Designing a minibinder against a Streptomyces SDR family NAD(P)-dependent oxidoreductase

Target oxidoreductase sequence: MTGPNGRVVLITGASSGIGAATARVLAQRGMRVVVNYLTNTEAAQGVVADIEAAGGRAMAVQADVREVSAVEDMVGQVRAA

Starting binder sequence: QSLSGSFFLLLLLFPEDVDDEYLEFVLARIRSLLAPAREEFEEEGWRIGARRLDPGTLEIFVRGRGSSAAERLAEWFIEKAPEIAEALQ

This is the structural model for those sequences.
């Protein structure tokens, strides 16, 4: 998780707006970015694709982060990856 | 009522065996970086902060409502993202 490929950061609502912009900057700085989204899969995949095209590492994960259990499940999923 | 548009979380995942003292040091640095935004935007109803979510996870949260501050807050976060990333190295 913290190897030579940088630290893992998960960003909620990252398919657009503040989240997407933050994801791009953190990935540019060497962090491995998890793009969380609720419904807009295409936008989330676009953010991931942009990060990967710039040489970064990212993945998209769908979850409704208004639910505490969903956040916990998502963190577990990311740690297992 | 939906809170998803006004709620933003950034979860920083560390190894579960990360040194406790180091993580607290990182948390303090992050809180110091966030303090100006918290003071500026708290008057507009925004809550900004950081906390330890579990032994290996730090959470940065931005919660609020009102569109007038959202653009300024977004610009602030984009400007600070590099400093946040640096604090984690």
């Amino acid at each position: 998780m913290t190897g030579p490929n940088g630290r893992v950061v998960l960003i909620t609502g990252a398919s657009s707006g503040i989240g997407a912009a933050t994801a791009r900057v953190l990935a540019q700085r060497g962090m491995r970015v998890v793009v969380n989204y609720l419904t807009n899969t295409e936008a989330a995949q676009g953010v991931v694709a942009d990060i990967e095209a710039a040489g970064g590492r990212a993945m998209a994960v769908q979850a409704d982060v208004r639910e505490v259990s969903a956040v916990e499940d998502m963190v577990g999923q990311v740690r297992a990856a | 009522q939906s809170l998803s548009g006004s709620f933003f979380l950034l979860l920083l995942l560390f190894p579960e065996d990360v040194d406790d003292e180091y993580l607290e040091f990182v948390l303090a640095r992050i809180r110091s970086l966030l303090a100006p935004a918290r003071e500026e935007f708290e008057e507009e109803g925004w809550r900004i902060g950081a906390r330890r979510l579990d032994p290996g996870t730090l959470e940065i949260f931005v919660r609020g409502r009102g569109s007038s501050a959202a653009e300024r807050l977004a610009e602030w976060f984009i400007e600070k993202a590099p400093e946040i990333a640096e604090a984690l190295q």

All structures and effects on binding described here were computed, and none has been tested by experiment.

1. With Leu9Tyr, the modeled complex seemed just as tightly bound, so the starting binder remained the parent sequence. In the binder's first strand, both leucine and tyrosine rested against target Thr12 and hydrogen-bonded to it through the backbone. Main-chain pairing needs no particular side chain, which may explain why the ring was tolerated.

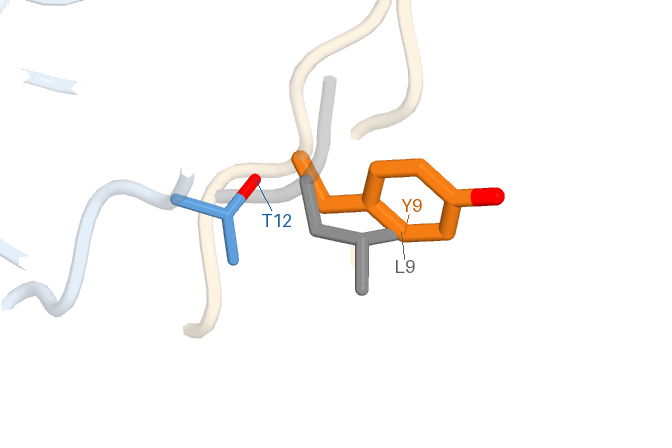
Leu9Tyr beside target Thr12, with the old side chain gray, the new one orange and target residues blue. Only one of the repeated predictions is pictured each time, with dashes for its possible hydrogen bonds; the text follows the consensus of the predictions, so the two can differ.

2. Introducing Ser4Ala left the binder's predicted affinity about where it was, and the mutation was not kept. This loop serine had no steady contact with the target, and alanine only grazed target Arg66, so the hydroxyl apparently contributed little.

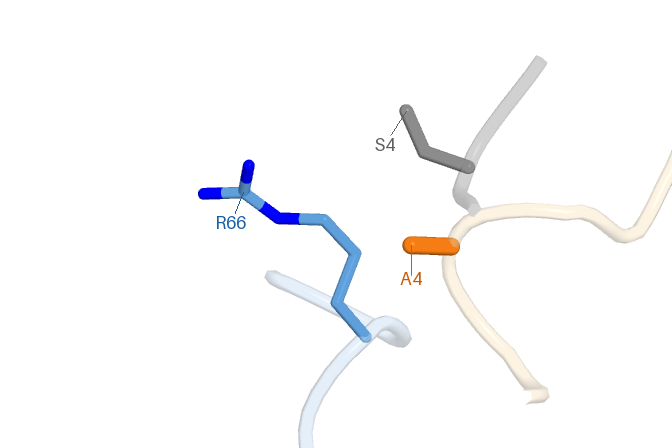
Ser4Ala near target Arg66, with the old binder overlaid on the new pose.

3. Ala81Leu merited a look because it improved predicted binding, and this candidate became the parent sequence. Alanine in the binder's second helix touched target Val25 and Leu26, and leucine also reached Thr22 on the same target helix. The larger nonpolar side chain probably filled the space between the helices better. Nearby, binder Phe77 gained contact with target Ile18, while binder Pro82 left target Val25.

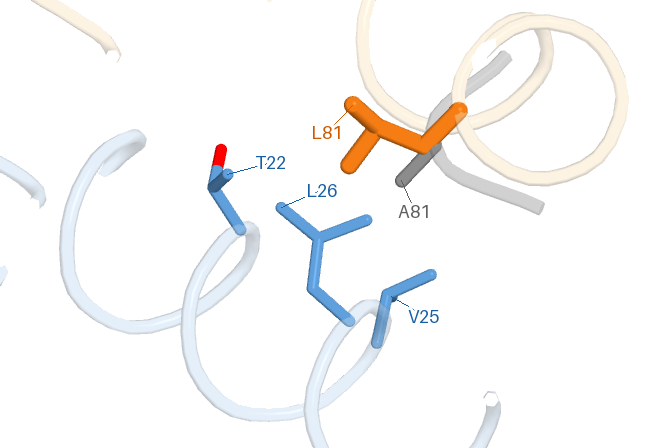
Ala81Leu with target Thr22, Val25 and Leu26.

4. As a result of Leu88Ile, predicted affinity increased, and the mutation was carried forward. At the end of the binder's second helix, both residues lay against target Met31 and made a backbone hydrogen bond to target Arg7. The difference appeared next door, where binder Gln89 now touched target Met31 and bonded to the backbone of target Arg29. Isoleucine's different branching may have seated the end of the chain better.

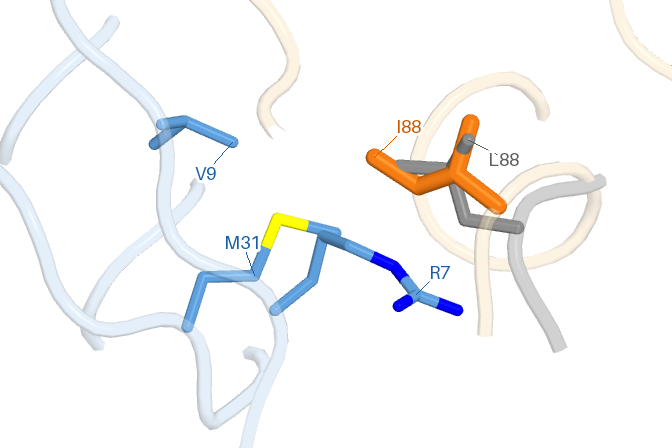
Leu88Ile with target Arg7, Val9 and Met31.

5. Together, Leu11Asp, Phe14Leu and Thr57Asn were predicted to be a large setback and were discarded. Binder Asp11 kept the backbone pairing with target Leu10 but lost leucine's packing against it. Binder Leu14 still touched target Arg7, but the hydrogen bonds to target Arg79 from this position's backbone and from third-strand position 57 disappeared. Binder Leu13 and Glu16 also lost that arginine. Both a charge beside nonpolar residues and the release of target Arg79 could have hurt, and their effects could not be separated.

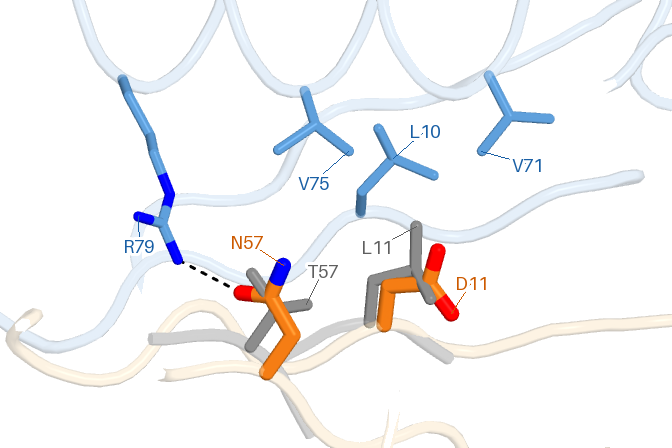
Leu11Asp and Thr57Asn with target Leu10, Val71, Val75 and Arg79.

6. For the Val18Ala candidate, binding was expected to be on par with that of the parent sequence, which stayed in place. Neither residue at this binder loop position made steady contact with the target, consistent with the neutral result.

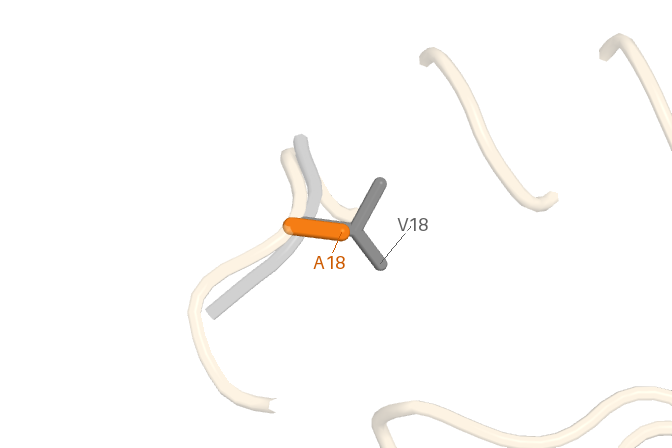
Val18Ala, with no target residue close enough to be drawn.

7. With Leu9Ala, Leu11Glu and Tyr22Lys, the modeled complex seemed far more loosely bound, and none was kept. Binder positions 9 and 11 retained their contacts with target Thr12 and Leu10, respectively, and position 22 in the first helix stayed off the interface. The contacts therefore did not explain the loss. An acid at position 11 was again a suspect, since burying a carboxylate is costly, but the other mutations could also have contributed.

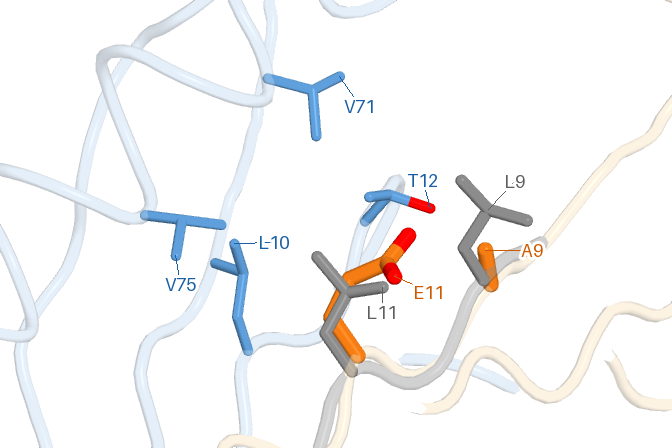
Leu11Glu and Leu9Ala with target Leu10, Thr12, Val71 and Val75.

8. Introducing Leu13Met and Ile78His lowered predicted affinity, and the parent sequence was retained. In the binder's first strand, methionine preserved leucine's contacts with target Val8, Val75, Val78 and Arg79. In the second helix, histidine touched target Ala21 as isoleucine had. However, binder Phe8 lost target Ile18, and binder Leu81 lost target Leu26. The more flexible methionine or the more polar histidine may have unsettled the surrounding hydrophobic packing.

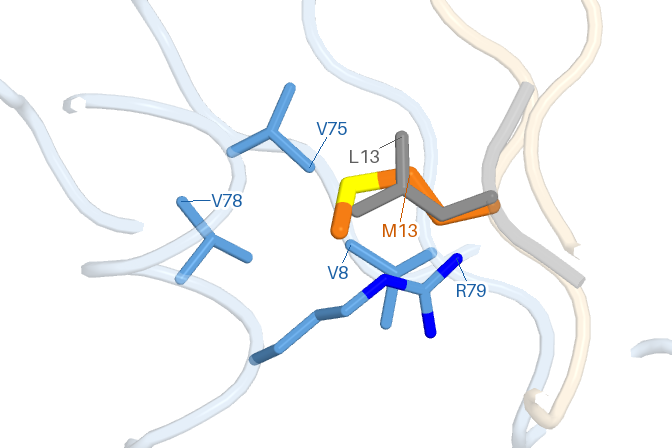
Leu13Met with target Val8, Val75, Val78 and Arg79.

9. Asp54Val deserved attention because it greatly impaired predicted binding, and it was rejected. Aspartate in the binder's second strand only brushed target Arg79, whereas valine settled against target Val71 and Glu72. Despite this and other new contacts, binder Leu13 and Thr57 lost their hold on target Arg79, and binder Gln89 lost its bond to target Arg29. The negative charge may have helped position target Arg79 for its other partners.

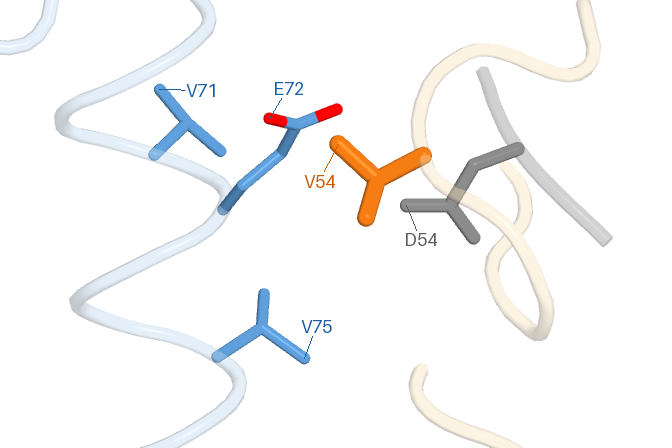
Asp54Val with target Val71, Glu72 and Val75, the old binder overlaid on the new pose.

10. As a result of Leu81Pro, computed affinity fell sharply, so leucine stayed. Proline still met target Thr22, Val25 and Leu26, but binder Ile78 lost target Ala21, and binder Gln89 lost target Arg29 and Met31. Proline lacks the amide hydrogen that helices use for bonding, and placing another beside binder Pro82 probably distorted the helix.

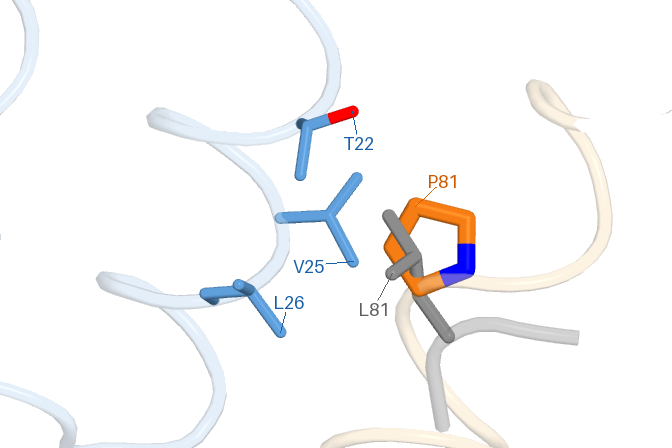
Leu81Pro with target Thr22, Val25 and Leu26.

11. Leu9His with Phe14Tyr was likely a setback for modeled binding, and neither was adopted. Binder position 9 kept its contacts with target Thr12, and position 14 kept those with target Arg7 and Arg79. Elsewhere, binder Leu81 lost target Leu26, while binder Gln89 gained a backbone bond to target Arg7. These shifts gave no clear explanation and singled out neither mutation.

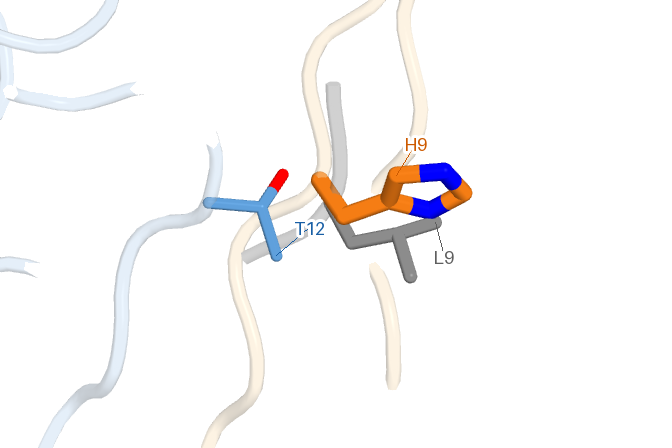
Leu9His beside target Thr12.

12. For the Leu11Ile candidate, expected binding roughly matched that of the parent sequence, which was left unchanged. Isoleucine maintained leucine's backbone pairing and packing with target Leu10 and also reached target Val71. Set beside the two candidates with acids here, this suggested that nonpolar character mattered more than exact shape.

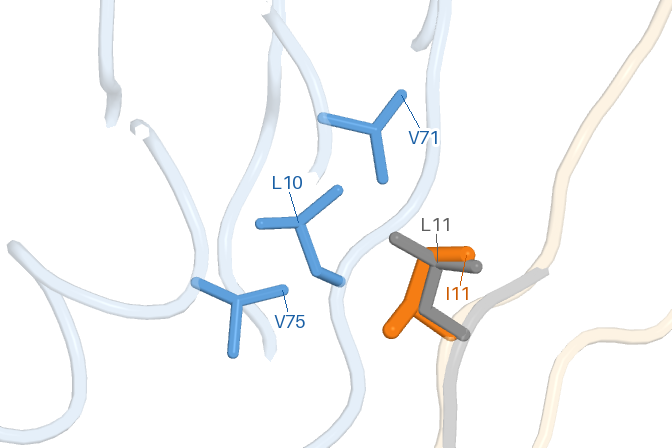
Leu11Ile with target Leu10, Val71 and Val75.

13. With Leu10Ala in the binder, the modeled complex seemed more loosely bound, and the mutation was dropped. Leucine had reached from the first strand to target Leu26, whereas alanine only skimmed target Val9, Leu10 and Ile11. Shortening the side chain probably left a gap in the hydrophobic interface.

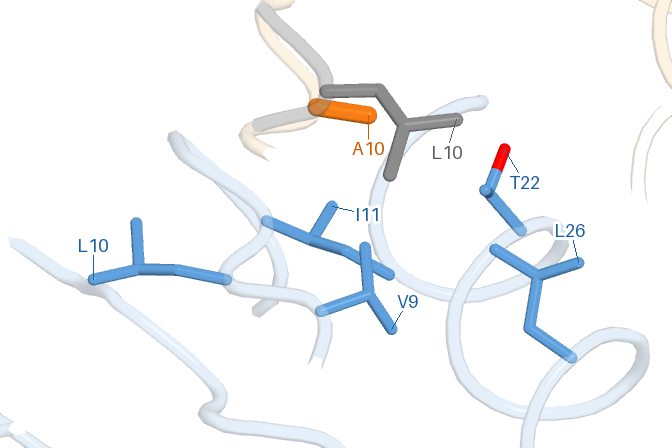
Binder Leu10Ala with target Val9, Leu10, Ile11, Thr22 and Leu26.

14. Introducing Leu12Phe and Leu53Tyr raised predicted affinity, and both entered the parent sequence. Binder Leu12 had touched only target Val9, while phenylalanine extended from the first strand to target Leu26 and Met31 as well. In the second strand, Leu53 had made no steady target contact, but tyrosine lay against target Val71 and hydrogen-bonded to the backbone of target Glu72. Binder Leu10 meanwhile shifted from target Leu26 to Thr22. The longer reach of either aromatic residue could have produced the gain.

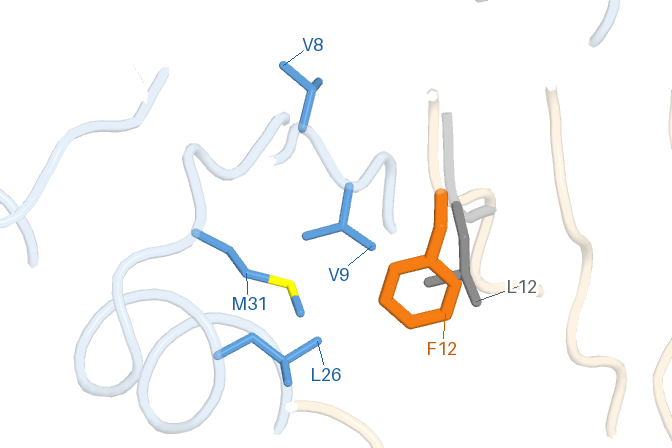
Leu12Phe with target Val8, Val9, Leu26 and Met31.

15. The combination of Phe7Leu, Glu42Ala and Ala74Glu was of interest because it improved predicted binding, and all three were kept. Before and after, binder position 7 in the first strand only grazed target Thr12, position 42 in the first helix had no steady target contact, and position 74 in the second helix touched target Ile18. The contacts revealed neither the reason for the gain nor the mutation responsible.

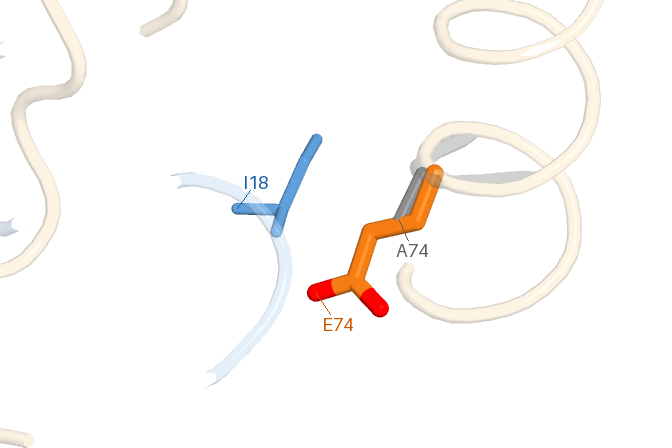
Ala74Glu beside target Ile18.

16. As a result of Tyr53Leu and Leu81His, predicted affinity decreased greatly, and the parent sequence stood. Returning binder position 53 to leucine removed its contacts with target Val71 and Glu72. Binder His81 still touched target Thr22 and Val25 and added a hydrogen bond to the threonine, but lost target Leu26. The new bond apparently failed to offset losses at one or both sites.

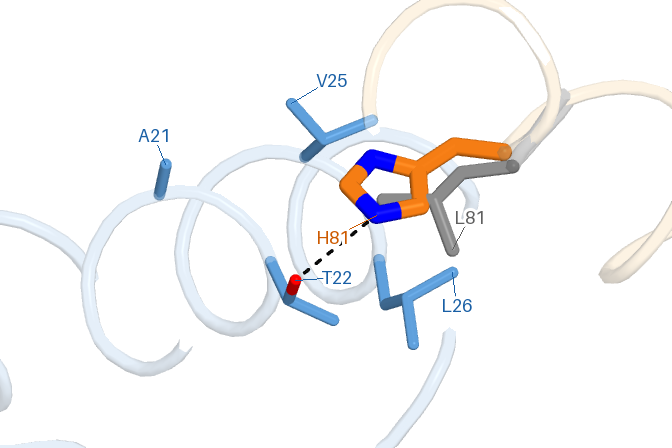
Leu81His with target Ala21, Thr22, Val25 and Leu26.

17. Leu81Arg was predicted to be a large setback and was not adopted. Arginine kept contact with target Thr22 and Val25 and bonded to the backbone of target Ala21, but it too lost target Leu26. Because this mutation came alone, it suggested more directly that a charged side chain suited this largely nonpolar patch poorly, even with an added hydrogen bond.

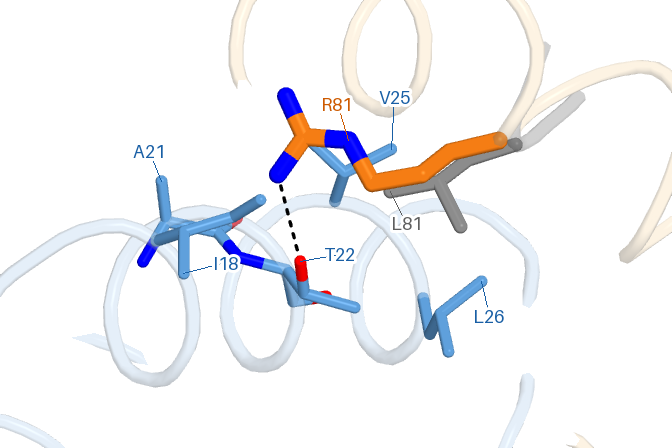
Leu81Arg with target Ile18, Ala21, Thr22, Val25 and Leu26.

The best design overall was candidate 15, which carried Phe7Leu, Leu12Phe, Glu42Ala, Leu53Tyr, Ala74Glu, Ala81Leu and Leu88Ile. Its predicted binding was far better than the starting binder's, and its interface was modeled with confidence.

Final binder sequence: QSLSGSLFLLLFLFPEDVDDEYLEFVLARIRSLLAPAREEFAEEGWRIGARRYDPGTLEIFVRGRGSSAAERLEEWFIEKLPEIAEAIQ

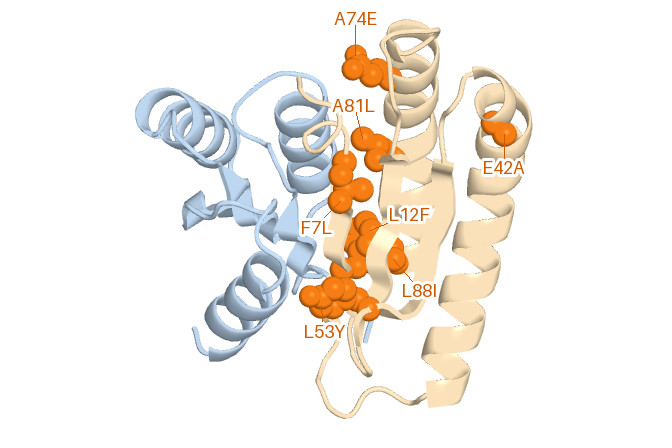
The final complex, with the target pale blue, the binder pale orange and side chains that differ from the start as orange spheres.

The predictions favored a binder strand whose positions 9, 11 and 13 paired through the backbone with target Thr12, Leu10 and Val8. Hydrophobic side chains surrounded this pairing, including binder Phe8, leucine rather than alanine at 10, leucine or isoleucine at 11, and Leu13. In the binder's second helix, the models preferred leucine at 81, facing target Thr22, Val25 and Leu26, and isoleucine at 88, beside target Met31. Binder Phe12 and Tyr53 were favored as a pair, and Leu7, Ala42 and Glu74 as a group.

The predictions also favored preserving the binder residues around target Arg79, particularly Asp54 and, less certainly, Phe14 and Thr57. They argued against proline or arginine at binder position 81. Histidine at 81 and acids at 11 also looked best avoided, although they appeared only alongside other mutations.